Mutations in a nanobody designed against a ketosteroid isomerase-like protein

The target was a ketosteroid isomerase-like protein from Pseudomonadota.

Target sequence: MPSRDTVERFVAMVVSGDHVGAIEAFYAEDASMQENLAPPRVGKAALIAHEKAALARVASVHTHPPQALLIDGDQVAIHWIFDFTLPDGSTRRFDEIALQTWRGELIQRERFFYDPATIR

Starting nanobody, numbered sequentially along the chain: QVQLQESGGGLVQAGGSLRLSCAASGYTSSLAAMGWYRQAPGKEREFVAAILFGEITDYADSVKGRFTISRDNAKNTVYLQMNSLKPEDTAVYYCAADHSPFFSDPEYWGQGTQVTVSS

This is the structural model for those sequences.
């Protein structure tokens, strides 16, 4: 079970915009991320590479404080809102639920849920 | 699952043009990005062009001003218009698609279509 303090430190790092650092510090070496029904991405190195590449394609990201944060045993659910500014100055909003399974103080699995039509 | 089918490759003289097509089929309603990579012999696969967030175009520096990506939403098809082709553009061109709008690690890939530019 993660401590609330550890989960809140993770959340603070994501809110600060240090998404890559959050993956480095809080995810297991064999952790996975899955978006909706897509195949999961597995392994911390792959997660970091994906995050770096995604951030490189935007001008900026603004991460709102969690709209909800629920912790129950090994499971953590977070309602995130991210506003991305694209290189042409336009904005896109990611409005999603992250469902995480923790093993001890590290995230083992994470699945994101959002309506794909809202980000097109 | 999503399946991607490329067409339009071939042999062309330097300075010429080709238009590649990629038709997507299957569970396409969740796709947020589509685009093209290419791989020349002995080189790593490299990004060429994409439509991100369903409508925003992005291009590799090496093709800007010569290549144009476009789409036909009714047909779930993206196109790559390649003008002013150079021998350095010779490669297998792969269509790719992604549920993520960033096109950073595409989940689906076509079989590839060969483009050969003769000098």
């Amino acid at each position: 079970m993660p401590s609330r303090d550890t989960v809140e430190r993770f959340v603070a790092m994501v809110v600060s915009g240090d998404h890559v650092g959050a993956i480095e510090a809080f995810y297991a070496e064999d952790a996975s991320m899955q978006e909706n029904l897509a195949p999961p991405r597995v392994g911390k190195a792959a997660l970091i590479a994906h995050e770096k590449a995604a951030l490189a394609r935007v001008a900026s990201v603004h991460t709102h404080p969690p709209q909800a944060l629920l912790i129950d045993g090994d499971q953590v659910a977070i309602h995130w809102i991210f506003d991305f500014t694209l290189p042409d100055g336009s904005t896109r909003r990611f409005d999603e639920i992250a469902l995480q399974t923790w093993r001890g103080e590290l995230i083992q699995r994470e699945r994101f849920f959002y309506d794909p039509a809202t980000i097109r | 699952q999503v399946q991607l089918q490329e067409s339009g490759g071939g042999l062309v003289q330097a300075g010429g043009s080709l238009r590649l097509s990629c038709a997507a089929s299957g569970y396409t309603s969740s796709l947020a990005a589509m685009g093209w990579y290419r791989q020349a012999p002995g080189k790593e696969r490299e990004f060429v062009a994409a439509i991100l967030f369903g409508e925003i175009t992005d291009y590799a520096d090496s093709v800007k001003g010569r290549f144009t990506i476009s789409r036909d939403n009714a047909k779930n098809t993206v196109y790559l218009q390649m003008n002013s082709l150079k021998p350095e553009d010779t490669a297998v061109y792969y269509c790719a698609a992604d549920h993520s709008p960033f096109f950073s690690d595409p989940e689906y890939w076509g079989q590839g279509t060969q483009v050969t530019v003769s000098s």

All structures and binding effects described here were computed, and none was measured.

(1) The first variant changed P to M at position 101 in the nanobody's CDR3, where the proline lay against target F94 and I119. The prediction was a worse binder, and the starting design remained the current lead. The variant could not be placed reliably on the target, so its contacts were unknown. Proline restricts the backbone as well as offering a compact nonpolar surface, and a longer, flexible methionine may have failed to hold the loop in shape.

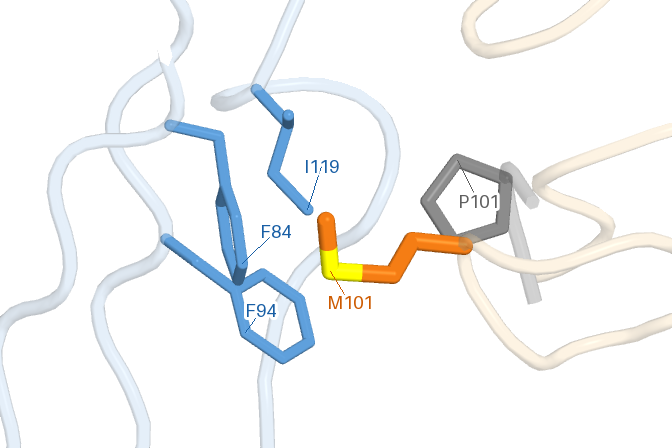
P to M at position 101 near target F84, F94 and I119, with the old side chain in gray, the new one in orange and target residues in blue. Throughout, dashed lines are the polar contacts of just the one model drawn; the text follows the consensus of the predictions, so the two can differ.

(2) G to Q at position 54 added a side chain to a CDR2 residue that only grazed target R120. Predicted affinity worsened, and the mutation was dropped. No dependable bound arrangement emerged. Glycine permits backbone angles that other residues disfavor, so glutamine may have strained the loop or lacked room beside the target.

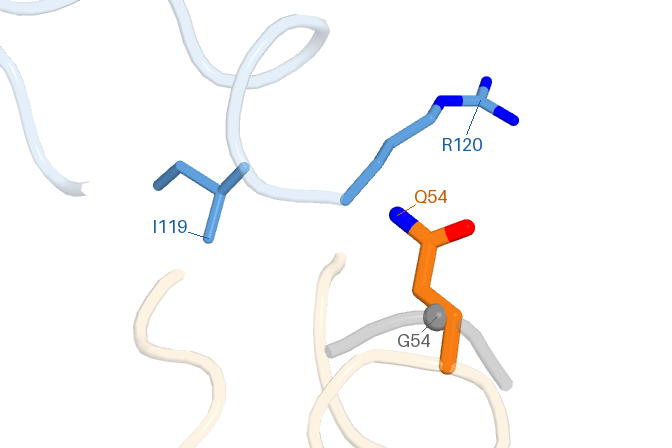
G to Q at position 54, with target I119 and R120.

(3) S to V at position 104 replaced a CDR3 serine that hydrogen-bonded to target H50 and rested on A53 and A54 of the same helix. Binding was predicted to improve, and the variant became the current lead. Valine packed against all three residues without the hydrogen bond. Elsewhere, binder L52 reached target R57 and binder E107 reached target A38, while binder F102 lost target F94. A small nonpolar side chain plausibly suited this alanine-bearing helix face, although the other adjustments may have contributed.

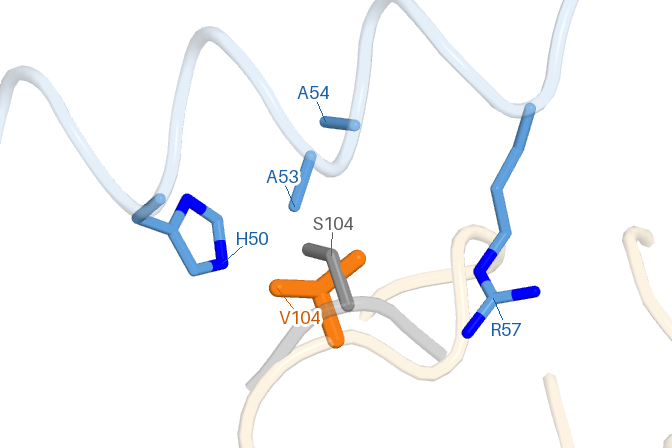
S to V at position 104, with target H50, A53, A54 and R57.

(4) S to I at position 30 enlarged a CDR1 residue that sat against target P116. According to the structural model, binding was essentially unaffected, and the serine was retained. Isoleucine made only marginal contact with P116, and binder R71 was no longer close to the like-charged target R120. The added nonpolar surface apparently found little to cover.

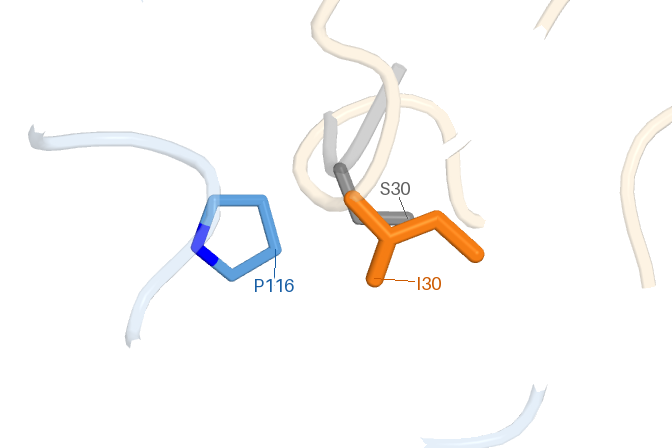
S to I at position 30, with target P116.

(5) I to G at position 56 removed a CDR2 side chain that packed against target L86. The complex was predicted to form more readily, and the mutation was carried forward. Glycine only brushed target L86, D88 and S90, but binder T57 gained a backbone hydrogen bond to D88, and binder A32 and F53 gained packing against target I119 and F94, respectively. The salt bridge from binder D105 to target R41 disappeared, as did the contact of binder E107 with target A38 and the close approach of binder R71 to target R120. Removing the branched side chain may have let CDR2 settle more favorably.

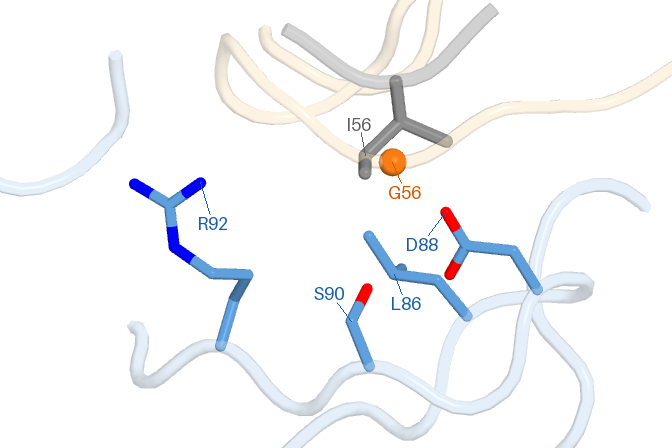
I to G at position 56, with target L86, D88, S90 and R92.

(6) F to R at position 53 replaced a CDR2 phenylalanine that contacted target F84, L86, R92, F94 and I119 and made a backbone hydrogen bond to R92. The mutation was a predicted gain for binding and joined the current lead. The nanobody shifted on the target, with the arginine lying against target P116 and A117. Binder A32 moved from target I119 to P116, and binder L52 from target R57 to R92. Binder Y37 gained a hydrogen bond to target R57, while binder S29 lost its backbone bond to target R120. Since the arginine formed no salt bridge, the benefit probably came from the new arrangement as a whole.

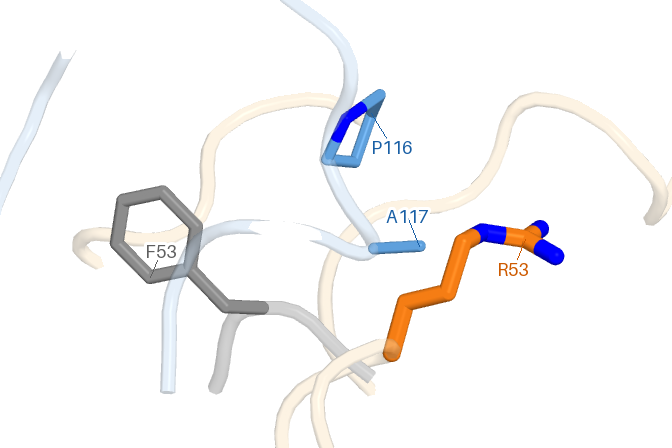
F to R at position 53, with the previous binder laid onto the new pose beside target P116 and A117.

(7) P to W at position 101 replaced the CDR3 proline, which now touched target F94, Y114 and I119. The modelled result was a far worse binder, and proline stayed. Tryptophan contacted target F84, R92, F94 and I119, and new interactions included a salt bridge from binder D58 to target R57. However, binder F102 lost target F94, and binder Y37 lost its bond to R57. As with methionine, the loop may have missed proline's rigidity, and the large ring may also have displaced its neighbor from the aromatic patch.

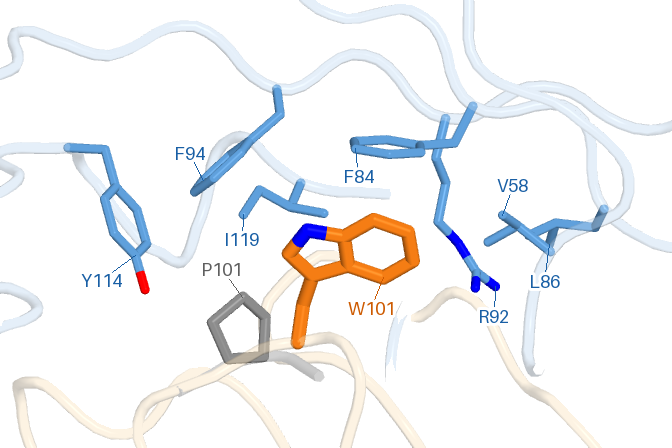
P to W at position 101, with target residues including F84, R92, F94, Y114 and I119.

(8) L to I at position 31 altered a CDR1 residue that had no persistent contact with the target in the current lead. Computed affinity improved, and the mutation was kept. Isoleucine made no lasting contact either, so the contacts did not explain the gain. An indirect effect of its different branching on loop shape was one possibility.

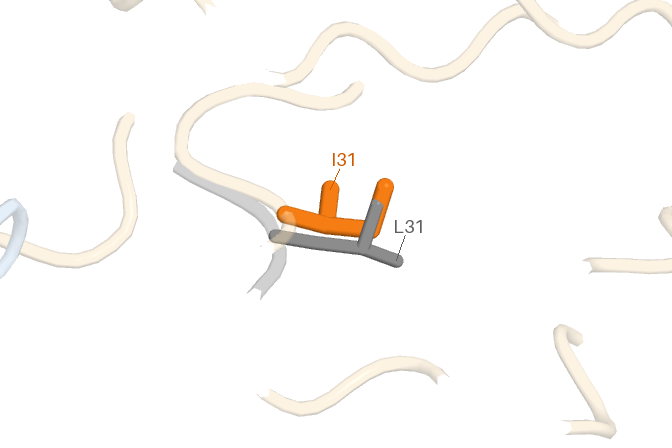
L to I at position 31, with no target residue close enough to be drawn.

(9) S to G at position 100 removed a CDR3 side chain in light contact with target E35, H50 and Y114. Much worse binding was predicted, and the variant was set aside. Glycine still skimmed E35 and Y114, but binder P101 lost target Y114 and binder F102 lost target F94. Binder D58 switched its salt bridge from target R92 to R57, and binder G54 and H99 gained backbone hydrogen bonds to target I119 and Y114, respectively. The extra flexibility probably loosened the segment that presented P101 and F102.

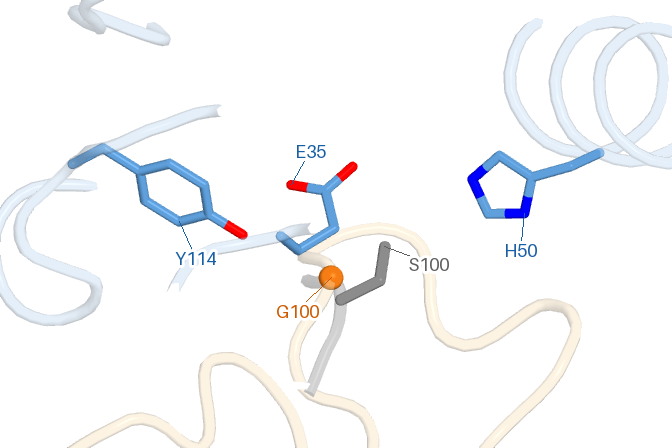
S to G at position 100, with target E35, H50 and Y114.

(10) L to D at position 52 put a negative charge in CDR2 where leucine had rested against target R92 and I119. In the structural model this greatly decreased binding, so leucine was retained. Aspartate formed a salt bridge with R92, but binder D58 gave up that partner for target R57. Binder Y37 lost its bond to R57, and binder P101 lost target Y114. The new charge pair seemed merely to replace an existing one, at the cost of leucine's nonpolar packing.

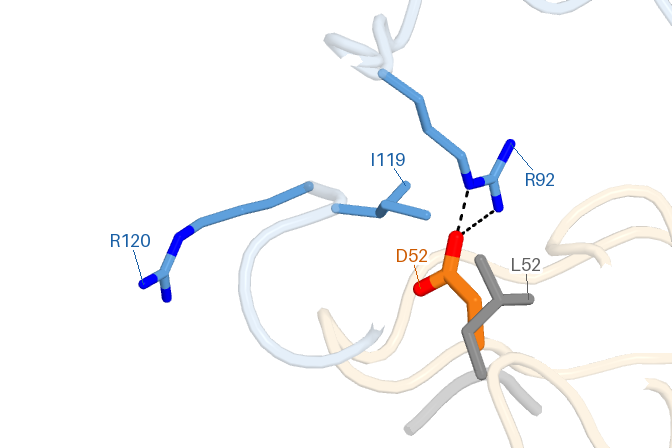
L to D at position 52, with target R92, I119 and R120.

(11) R to W at position 53 replaced the CDR2 arginine lying against target P116 and A117. The complex was predicted to form far less readily, and the current lead stood. The nanobody shifted, and tryptophan contacted target F84, L86, R92, R93, F94 and I119. Binder S29, A32 and L52 regained their earlier partners, while L52 left target R92 and I119 and binder Y37 lost target R57. An aromatic residue here appeared to draw the nanobody back toward its earlier, less favorable placement, despite extensive local packing.

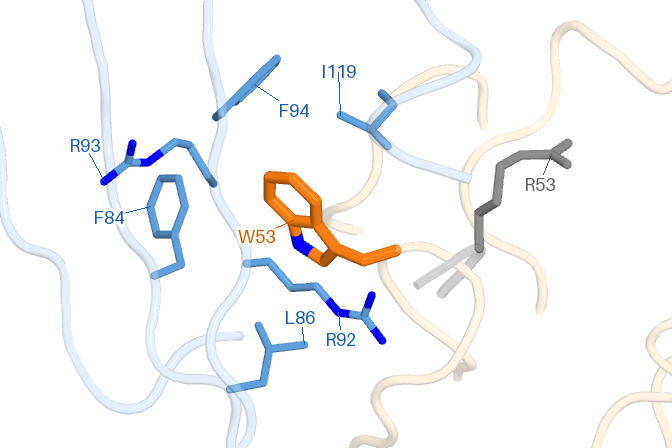
R to W at position 53, with the previous binder laid onto the new pose beside target F84, L86, R92, R93, F94 and I119.

(12) G to L at position 56 restored bulk to a CDR2 residue whose backbone by now hydrogen-bonded to the backbone of target R120. This was a large predicted loss for binding, and glycine was kept. Modelling gave no trustworthy placement of the variant. Such a close approach of the two main chains probably left little room for a side chain.

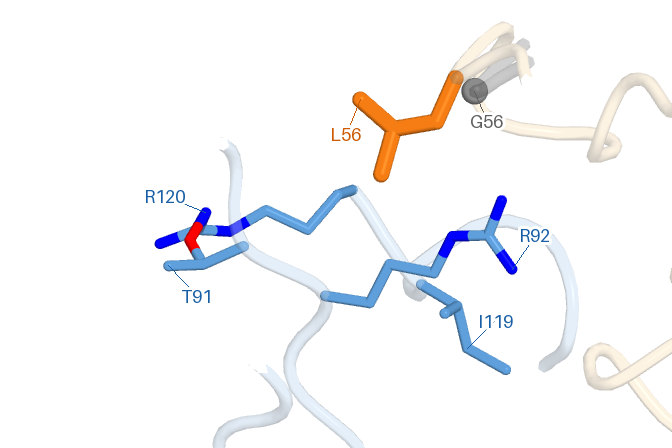
G to L at position 56, with target T91, R92, I119 and R120.

(13) V to S at position 104 reverted the CDR3 valine, which now contacted target H50, A53 and R57. The prediction was essentially no change in binding, and valine remained. Serine packed against A53 alone, and binder Y37 lost its bond to R57. In exchange, binder D58 paired with R57, binder F102 reached target V58, and binder D105 hydrogen-bonded to H50. These gains may have offset the losses, suggesting that valine's earlier advantage depended on the surrounding interface.

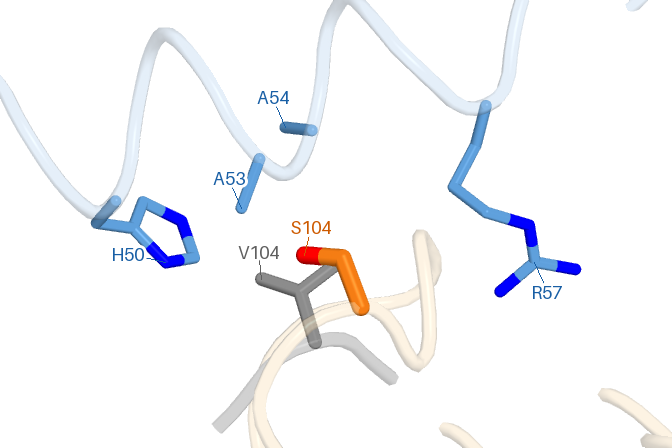
V to S at position 104, with target H50, A53, A54 and R57.

(14) G to Y at position 54 placed an aromatic ring on a CDR2 residue that now made a backbone hydrogen bond to target R120. Predicted affinity worsened sharply, and the mutation was discarded. As with glutamine, no reliable complex was obtained. Both results were consistent with a need for glycine's small size or backbone freedom.

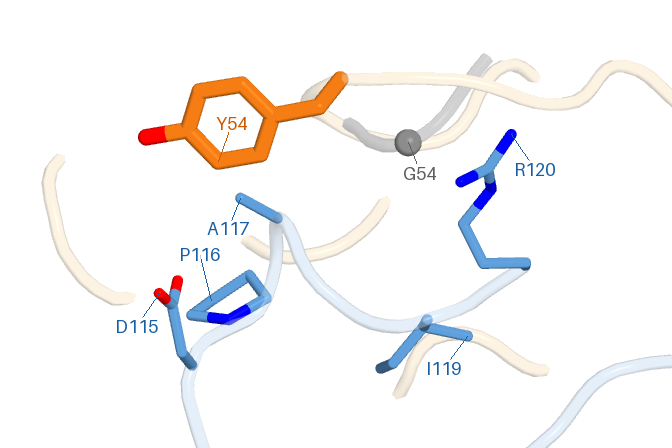
G to Y at position 54, with target D115, P116, A117, I119 and R120.

(15) G to W at position 56 again replaced the CDR2 glycine bonded to the main chain of target R120. Far worse binding was expected from the model, and the current lead was unchanged. The variant's position on the target was too uncertain to assign contacts. Tryptophan and leucine had fared alike, which pointed to bulk or backbone strain as the likely problem.

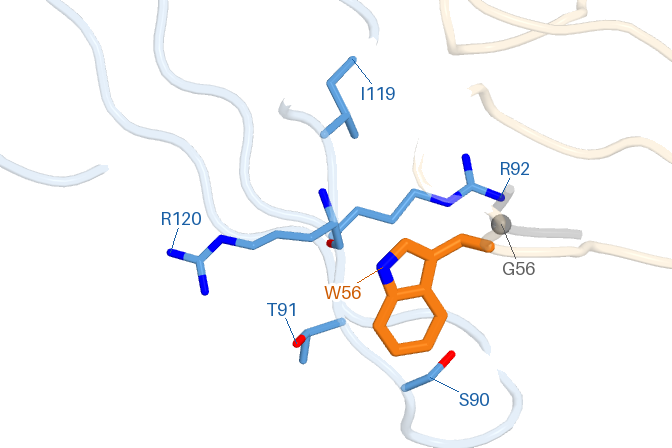
G to W at position 56, with target S90, T91, R92, I119 and R120.

(16) R to F at position 53 restored the original CDR2 residue in place of the arginine touching target P116 and A117. According to the structural model, binding decreased, and arginine was retained. The nanobody shifted, and phenylalanine recovered its packing against target F84, L86, R92, F94 and I119 and its backbone bond to R92. Binder S29, A32, Y37 and L52 changed contacts as they had with tryptophan. This supported the inference that position 53 helped to select the overall placement.

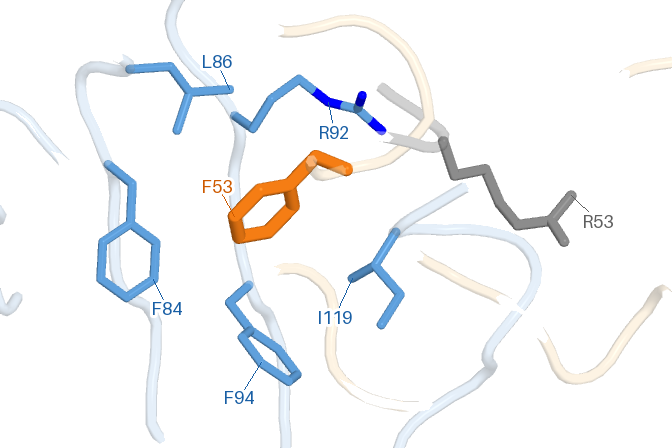
R to F at position 53, with the previous binder laid onto the new pose beside target F84, L86, R92, F94 and I119.

The best design combined L to I at position 31, F to R at position 53, I to G at position 56 and S to V at position 104. It was predicted to bind far better than the starting nanobody, and its interface was modelled with confidence.

Final sequence: QVQLQESGGGLVQAGGSLRLSCAASGYTSSIAAMGWYRQAPGKEREFVAAILRGEGTDYADSVKGRFTISRDNAKNTVYLQMNSLKPEDTAVYYCAADHSPFFVDPEYWGQGTQVTVSS

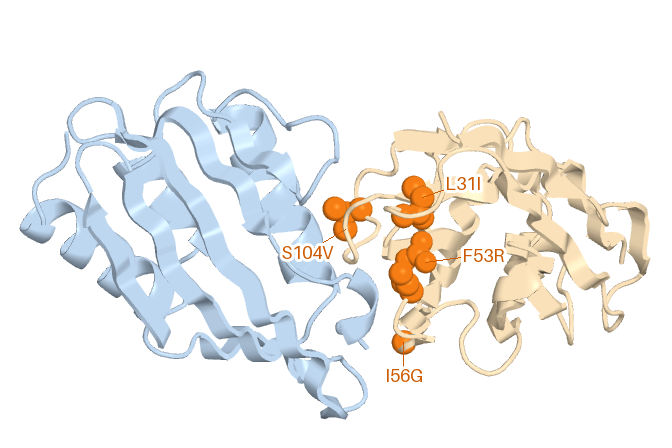
The whole final complex, with the target in pale blue, the binder in pale orange and the side chains that differ from the start as orange spheres.

In CDR3, the predictions favored a well-defined loop with a nonpolar face. Binder P101 covered target F94, Y114 and I119, binder F102 covered target A54, F84 and F94, and the backbones of F102 and F103 hydrogen-bonded to target R57. The nanobody's framework residues Y37 and F47 also engaged R57, although they, like F102 and F103, were never varied. A small residue suited position 104 against the target helix, with valine ahead of serine only in the earlier setting.

In CDR2, the predictions favored nonpolar leucine at position 52 against target R92 and I119, with binder D58 supplying the salt bridge to R92. They also favored arginine at position 53 beside target P116 and A117, and glycines at positions 54 and 56 for backbone bonding to target R120. In CDR1, isoleucine was preferred at position 31 for no evident reason. The changes to avoid, on these predictions, were larger residues at positions 54, 56 and 101, aromatic rings at 53, aspartate at 52 and glycine at 100, even where they created new contacts.